# Fitting a minibinder to a helical face of an ArsR family regulator

How can a small protein grip a surface that is partly oily and partly charged? The site on this ArsR family transcriptional regulator from Methanomicrobiales is mostly helical, with alanines, leucines and valines lying among glutamates and arginines. A binder must cover the nonpolar groups while leaving the charges access to water or a partner.

Target sequence: MSVCIIYHSETGTTRAVAELVAALIGTDLIEVKDLAGYSKLSMYLKGAPRAMQGKKADIEPAVIDVSGYDAVVVGTPVWAGNPTPAVNAAVAALVGIEGKAAVVFCTSGGAPGKTLETVKAMLADRGAVVRGAVAFTTRDVQKPEAVEALVNLVRPLVKTGQ

Starting binder, 89 residues: MTVEEMKAAVEEIAEHPGDPAAMVRGLIAISKELIADLEAEVKEEENEEIRAMKKRIIRGNKYIVALLRKKPDRIQSVILILRYSLSKL

Predicted starting complex, target first:
């Protein structure tokens, strides 16, 4: 395995995109769980303000060792135009990311804001080489053609054939 | 089932969610039939790009079957994978 997808998902949209890529290409998956736990209401009342402030959640797994991969993919929902606190924590928790290729994606019900830029900057600060980024709306995820851009960014990163 | 019939079946499940266990059984059945059809086609497929695409779809649908058996709440992911798979055929 040469690629790992690290993602946070509360409603399943980000998870579905990650699982599609893993199913078709054969990547590993690491779902990052925010230990706070959220309902729809608490995402708006607690999660979104924390995302706006750039906070880091307590997460499981607490350490994300990617030293055995050639590349990583980071997926996040968009909360108030930002990555989630779980993804902020996940990027900080990466071990072995320096020099690795990275691809970023996000899923949103509306405008993605600065989400992709923020995750790209965090990964670059950790020494990753960001190869590309794709934003999806919730509507886009329902259309197979819309996710093709991400599949095409990730497929060349896998060294073990098709 | 034809590819068009499989597409229609997936969309019926997506548009009219019912009993989750029945949805899981239906999605697994579609995936298994698609695997069987493509495994037969791959044996005869001379175009390397098309053969590789069919093999990726087989892999993705075997993933669906394993995923739903372990995590039956992944219906949203499975519908997306099936939509993608069928769109390539």
């Amino acid at each position: 395995m040469s690629v790992c997808i690290i993602y946070h998902s509360e409603t399943g949209t980000t998870r579905a995109v990650a699982e599609l890529v893993a199913a078709l290409i054969g990547t590993d998956l690491i779902e990052v769980k925010d230990l706070a736990g959220y309902s729809k209401l608490s995402m708006y009342l607690k999660g979104a303000p924390r995302a706006m402030q750039g906070k880091k959640a307590d997460i499981e797994p607490a350490v994300i060792d990617v030293s055995g991969y050639d590349a990583v993919v980071v997926g996040t929902p968009v909360w108030a135009g930002n990555p989630t606190p779980a993804v902020n924590a996940a990027v900080a928790a990466l071990v072995g990311i320096e020099g690795k290729a990275a691809v970023v994606f996000c899923t949103s019900g509306g405008a993605p804001g600065k989400t992709l830029e923020t995750v790209k900057a965090m990964l670059a600060d950790r020494g990753a080489v960001v190869r590309g980024a794709v934003a999806f709306t919730t509507r886009d995820v329902q259309k197979p053609e819309a996710v093709e851009a991400l599949v095409n960014l990730v497929r060349p990163l896998v060294k073990t054939g098709q | 089932m034809t590819v068009e019939e499989m597409k229609a079946a997936v969309e019926e499940i997506a548009e009219h969610p019912g009993d989750p266990a029945a949805m899981v059984r239906g999605l697994i059945a579609i995936s298994k039939e698609l695997i069987a059809d493509l495994e037969a086609e791959v044996k005869e497929e001379e175009n390397e790009e098309i053969r590789a695409m069919k093999k990726r779809i087989i892999r993705g649908n075997k993933y669906i079957v394993a995923l739903l058996r372990k995590k039956p709440d992944r219906i949203q992911s499975v519908i997306l994978i099936l939509r993608y798979s069928l769109s390539k055929l």

All structures and binding changes described here are computed predictions, not experimental observations. The binder meets the target through its third and fourth helices and the loop between them. Each step mutates the running best, initially the starting binder, and is judged against it.

## Step 1: Positions 56 and 59

The binder receives aspartate in place of Arg56, which rests against the target's like-charged Arg155, and glutamate in place of Arg59, which hydrogen-bonds to the target's Leu24 backbone. Predicted binding is reduced. Asp56 forms a salt bridge with Arg155, but Glu59 only grazes the target's Ala23, and the binder's Gly60 loses its backbone hydrogen bond to that alanine. The lost bonds may outweigh the new charge pair.

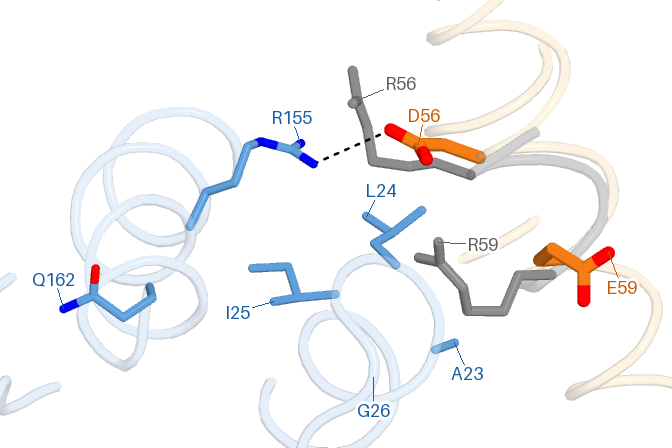
Aspartate at 56 and glutamate at 59 near the target's Ala23, Leu24 and Arg155, with old side chains gray, new ones orange and target residues blue. Dashes in these pictures mark polar contacts in a single prediction; the text goes by what most predictions agree on, which may be fewer bonds.

## Step 2: Positions 74 and 83

Lysine goes in place of both Arg74, a loop residue that lies against the target's Arg15 and salt-bridges its Glu19, and Arg83, which touches the target's Pro144. The variant scores far below the running best, and no reliable complex emerges. Both charges are preserved, so arginine's reach or broad hydrogen-bonding group may matter at one or both sites.

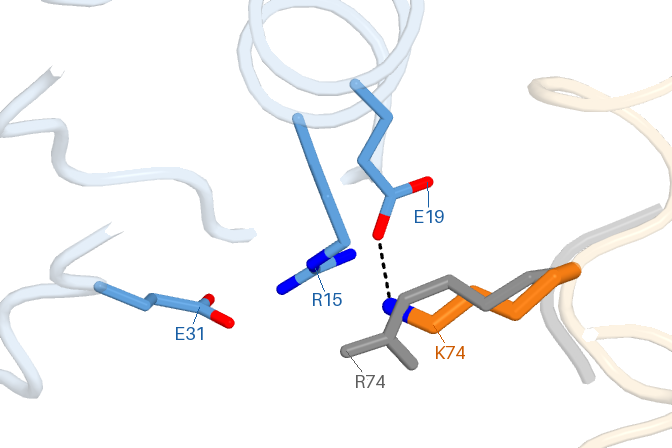
Lysine at 74 with the target's Arg15, Glu19 and Glu31.

## Step 3: Positions 52 and 84

Leucine is put in place of Ala52, which has no stable target contact, and histidine in place of Tyr84, which spans the target's Leu20, Leu24, Pro144, Val147 and Glu148. This is a poorer predicted binder. His84 retains tyrosine's hydrogen bond to Glu148 but loses the packing against it and Val147, and the binder's Leu80 leaves the target's Val17 and Leu20. The smaller, more polar ring probably covers this patch less well.

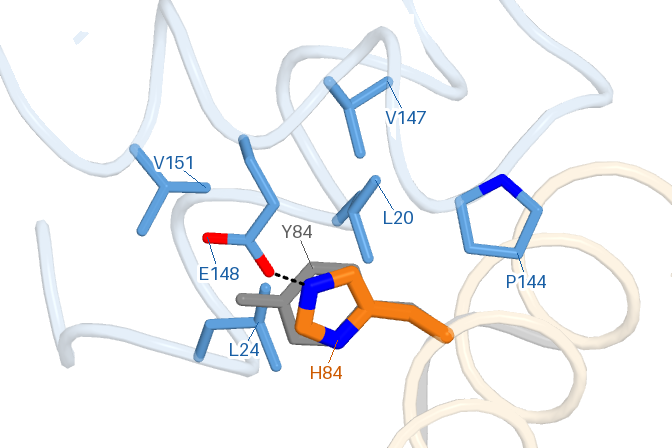
Histidine at 84 among the target's Leu20, Leu24, Pro144, Val147 and Glu148.

## Step 4: Positions 48 and 76

Here aspartate stands in place of Glu48, which does not engage the target, and arginine in place of Gln76, which sits against the target's Ala16. Predicted binding is essentially unchanged, and neither mutation is kept. Arg76 hydrogen-bonds to the target's Thr13 instead, apparently an even exchange.

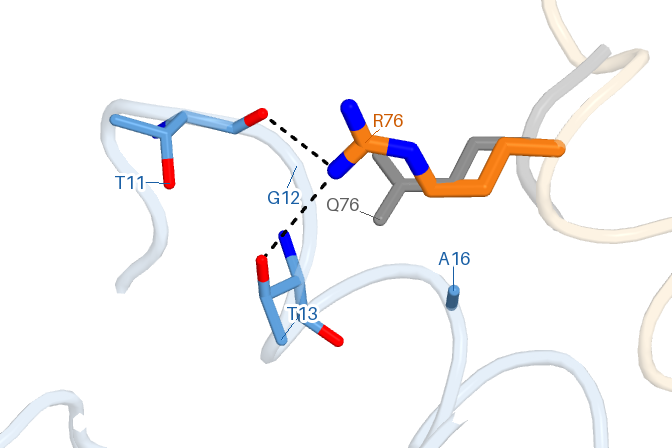
Arginine at 76 near the target's Thr13 and Ala16.

## Step 5: Positions 52 and 83

The mutations are valine in place of the noncontacting Ala52 and isoleucine in place of Arg83, beside the target's Pro144. The design is far inferior by the score, and its placement is uncertain. Both new side chains branch at the beta carbon, which may destabilize their helices.

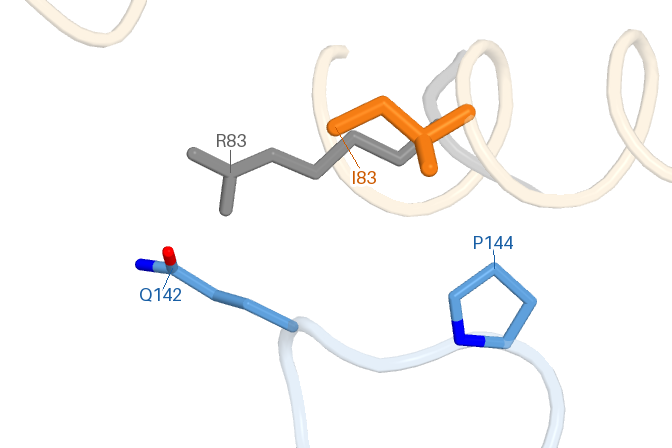
Isoleucine at 83 with the target's Gln142 and Pro144.

## Step 6: Positions 43 and 88

Alanine is introduced in place of Lys43, which lacks lasting target contacts, and proline in place of Lys88, the salt-bridge partner of the target's Glu148. The pair is expected to hurt binding. Neither new residue engages the target. Losing the salt bridge is a likely cause, and proline may also fray the helix end.

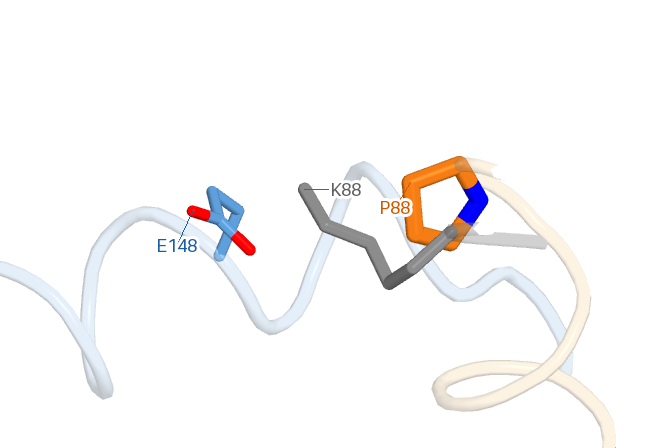
Proline at 88 and the target's Glu148.

## Step 7: Positions 31 and 57

This step puts alanine in place of Ser31 and leucine in place of Ile57, in the second and third helices; neither original holds a target contact. Predicted binding is improved, and this becomes the running best. Leu57 brushes the target's Leu24. The binder's Ile64 now meets the target's Ala23, while its Gly60 and Ile81 lose their contacts there. Both new residues favor helices, so the gain may come from a steadier fold.

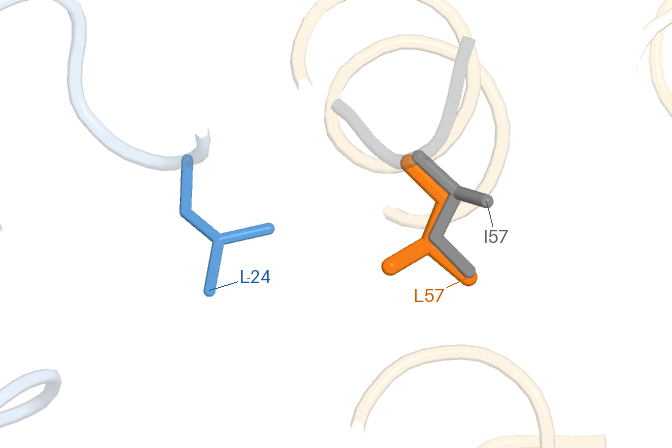
Leucine at 57 beside the target's Leu24.

## Step 8: Positions 57 and 87

Phenylalanine goes in place of Leu57, at the edge of the target's Leu24, and aspartate in place of Ser87, which touches the target's Pro144. The result scores far below the running best, with no dependable binding geometry. The ring may crowd the binder's helices, or the carboxylate may sit poorly against proline.

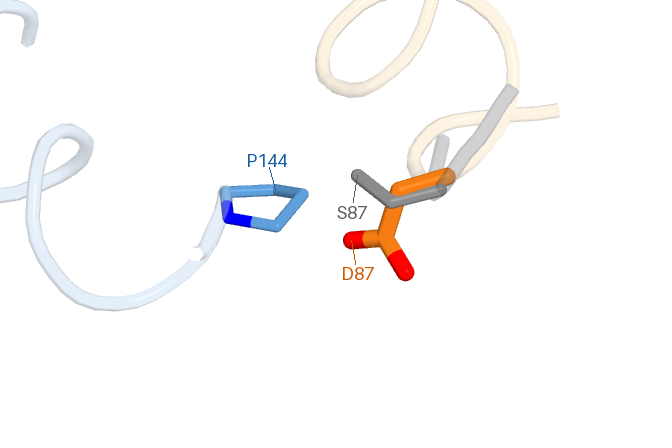
Aspartate at 87 and the target's Pro144.

## Step 9: Positions 63 and 74

The binder takes isoleucine in place of Tyr63, which covers the target's Ala23, and tyrosine in place of Arg74, partner to the target's Glu19. Predicted binding is greatly reduced, and the docking becomes uncertain. Neutral tyrosine cannot make the salt bridge, though losing the ring at 63 could also contribute.

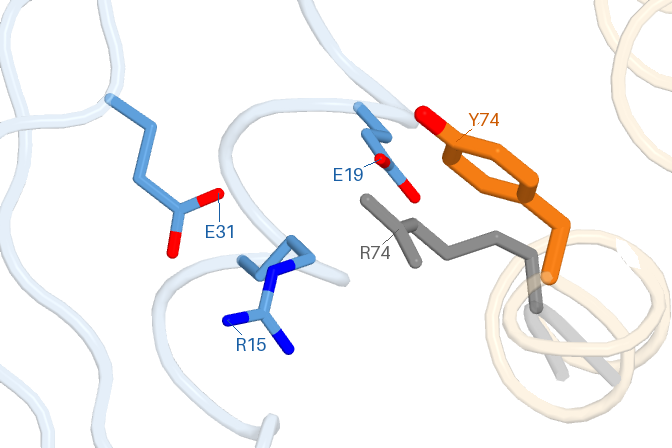
Tyrosine at 74, overlaid on the earlier design's pose, with the target's Arg15, Glu19 and Glu31.

## Step 10: Positions 52 and 77

Tryptophan stands in place of the noncontacting Ala52, and isoleucine in place of Ser77, which nestles against the target's Ala16 and hydrogen-bonds to its Glu19. This is a much poorer predicted binder, without a trustworthy pose. Isoleucine adds bulk and lacks a hydroxyl, plausibly a bad fit here, although tryptophan's share is unknown.

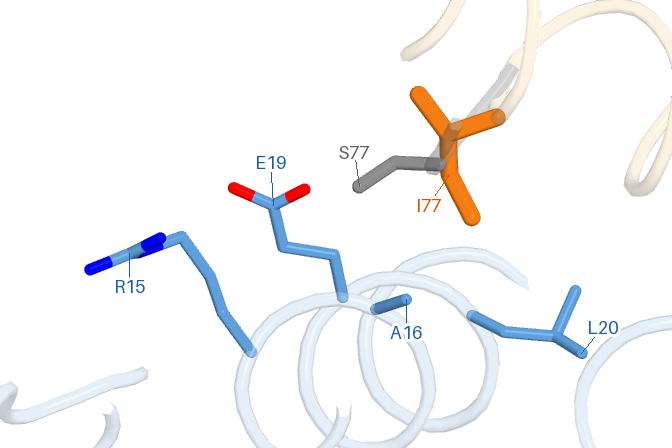
Isoleucine at 77 near the target's Ala16, Glu19 and Leu20.

## Step 11: Positions 77 and 83

Next come glycine in place of Ser77, again beside the target's Glu19, and tyrosine in place of Arg83, which now rests on the target's Gln142. The variant is inferior by the score. Gly77 and Tyr83 only skim the target's Ala16 and Gln142, respectively, and the hydrogen bond from 77 is gone. Together with step 10, this suggests that serine's small size and hydroxyl both matter.

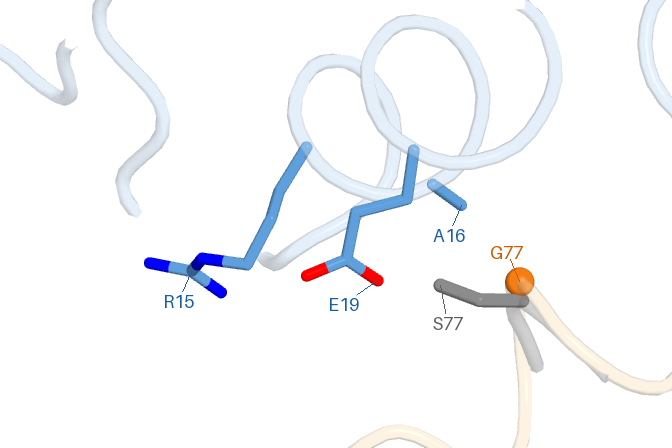
Glycine at 77 with the target's Arg15, Ala16 and Glu19.

## Step 12: Positions 59 and 74

Tyrosine is put in place of both Arg59, bonded to the target's Leu24 backbone, and Arg74, paired with the target's Glu19. The mutations are expected to hurt binding greatly, and no convincing complex forms. Every replacement of Arg74 has accompanied such a collapse, which implicates it, though it is never changed alone.

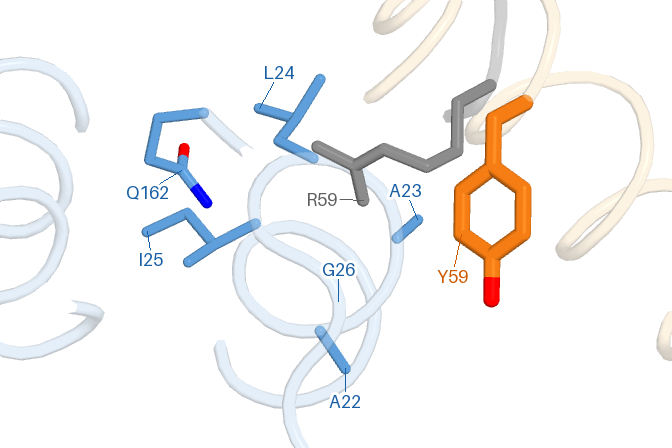
Tyrosine at 59 near the target's Ala23, Leu24 and Gly26.

## Step 13: Positions 55 and 59

The binder receives phenylalanine in place of Lys55, which has no steady partner on the target, and threonine in place of Arg59, the hydrogen-bond donor to the target's Leu24. It scores below the running best. Phe55 finds no partner either, and Thr59 merely grazes the target's Ala23, which the binder's Ile64 no longer contacts. Threonine is probably too short to reach the backbone as arginine does.

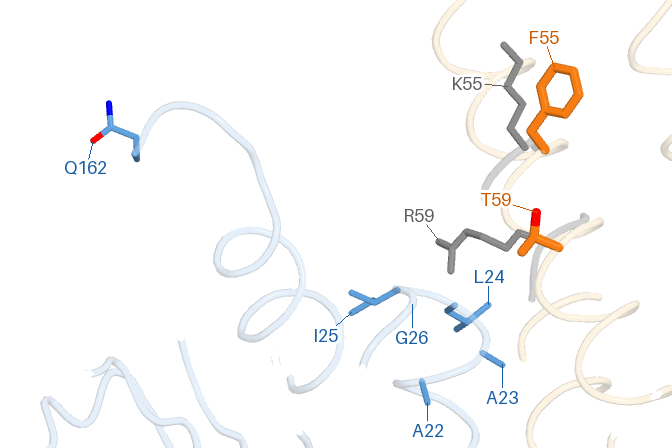
Threonine at 59 and phenylalanine at 55, with the target's Ala23 and Leu24.

## Step 14: Positions 81 and 84

Tryptophan goes in place of Ile81 and aspartate in place of Tyr84. Both originals lie against the target's Leu20 and Leu24, and Tyr84 also bonds to its Glu148. Predicted binding is sharply reduced, with no credible pose. Tryptophan may overfill the space, while aspartate would bring negative charge close to the leucines and Glu148.

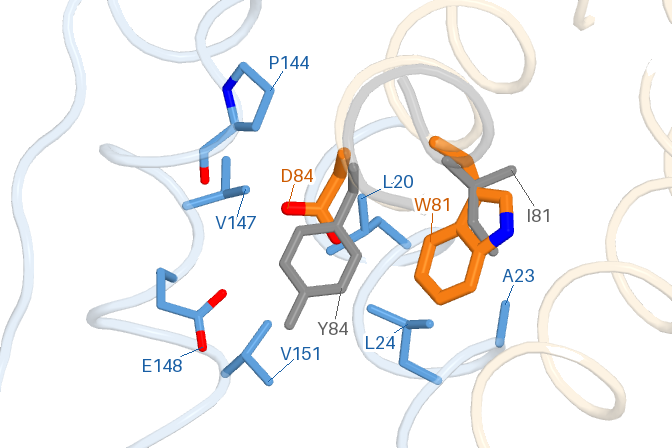
Tryptophan at 81 and aspartate at 84, overlaid on the earlier design's pose, with the target's Leu20, Leu24 and Glu148.

## Step 15: Positions 52 and 56

This step tests lysine in place of the noncontacting Ala52 and glutamine in place of Arg56, next to the target's Arg155. The variant scores about level with the running best and is set aside. Gln56 lies against the target's Leu24 and hydrogen-bonds to its backbone. Removing the like-charge pairing brings no evident gain, so that repulsion may cost little.

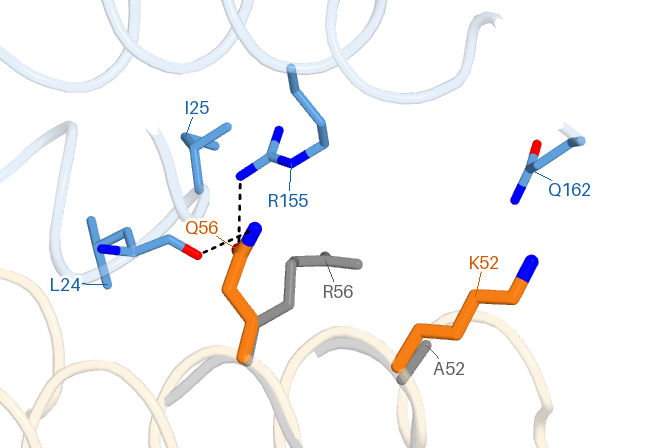
Glutamine at 56 and lysine at 52, with the target's Leu24 and Arg155.

## Step 16: Positions 56 and 83

Leucine stands in place of Arg56, neighbor to the target's Arg155, and threonine in place of Arg83, on the target's Gln142. The design is a poorer predicted binder. Leu56 meets the target's Leu24, but Thr83 scarcely reaches Gln142, and the binder's Ile64 loses the target's Ala23. Thinner contact at 83 may be responsible, since every variant lacking Arg83 has scored lower.

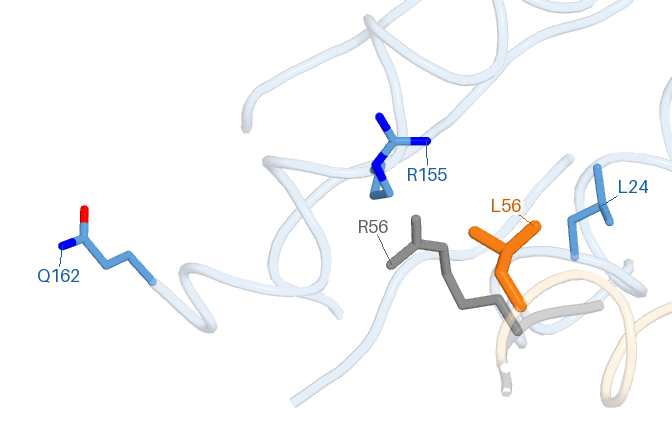
Leucine at 56 with the target's Leu24 and Arg155.

## Step 17: Positions 43 and 81

The mutations are glutamate in place of the noncontacting Lys43 and valine in place of Ile81, which touches the target's Leu20 and Leu24. The variant is far superior by the score and becomes the running best. Glu43 makes no stable target contact, Val81 retains only Leu20, and the binder's Leu80 loses that leucine. These contacts do not explain the gain. Valine may let the helix settle more comfortably, or the charge reversal may help indirectly.

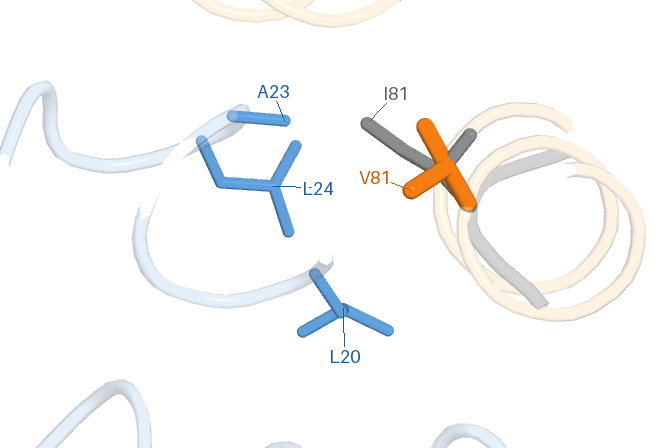
Valine at 81 near the target's Leu20, Ala23 and Leu24.

## Step 18: Positions 67 and 80

Threonine goes in place of Leu67, which leans on the target's Glu19, and asparagine in place of Leu80, which touches the target's Ala16, Val141 and Gln142. Predicted binding is greatly reduced, and the binder has no well-defined placement. Shorter, polar side chains probably sacrifice the nonpolar cover that the leucines provide.

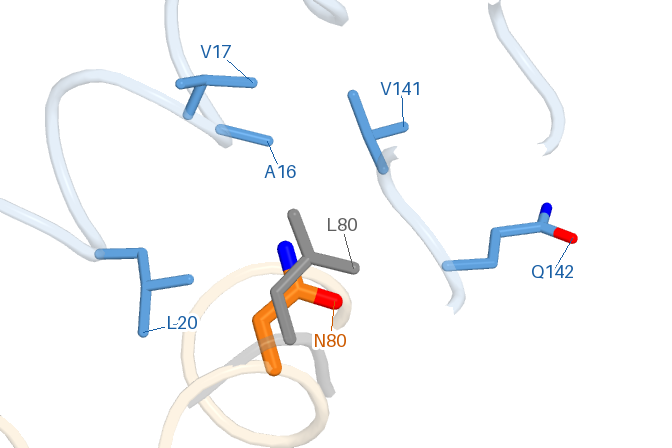
Asparagine at 80 among the target's Ala16, Val141 and Gln142.

## What the target asks of a binder

The best design comes from step 17 and carries Ala31, Glu43, Leu57 and Val81. It scores far above the starting binder, and its interface is predicted with confidence.

Final binder: MTVEEMKAAVEEIAEHPGDPAAMVRGLIAIAKELIADLEAEVEEEENEEIRAMKKRLIRGNKYIVALLRKKPDRIQSVILVLRYSLSKL

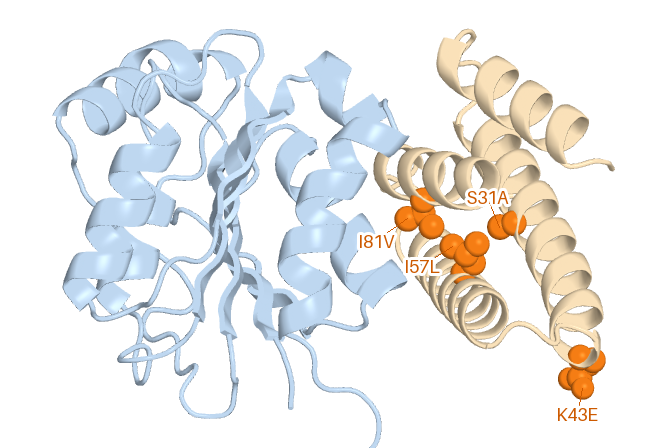
The whole final complex, with the target pale blue, the binder pale orange and side chains that differ from the start as orange spheres.

Because mutations come in pairs, individual preferences remain inferences. The predictions favor a nonpolar center on the binder's fourth helix: leucine at 80 against the target's Ala16 and Val141, compact valine at 81 against its Leu20, and tyrosine at 84 reaching its Leu24 and Glu148. Around this center, they favor binder Arg74 and Ser77 for the target's Glu19, Lys88 for its Glu148, and Arg59 for its Leu24 backbone. The binder's Tyr63, Leu67, Arg83 and Ser87 also appear worth keeping.

Binder positions 56 and 76 tolerate some polar alternatives. The predictions argue against bulk at 77 or 81, short polar residues at 80 or 84, proline at 88, and replacing the arginines at 59, 74 or 83. Both gains involve subtle aliphatic swaps paired with changes outside the interface, so fit and fold deserve as much attention as new contacts.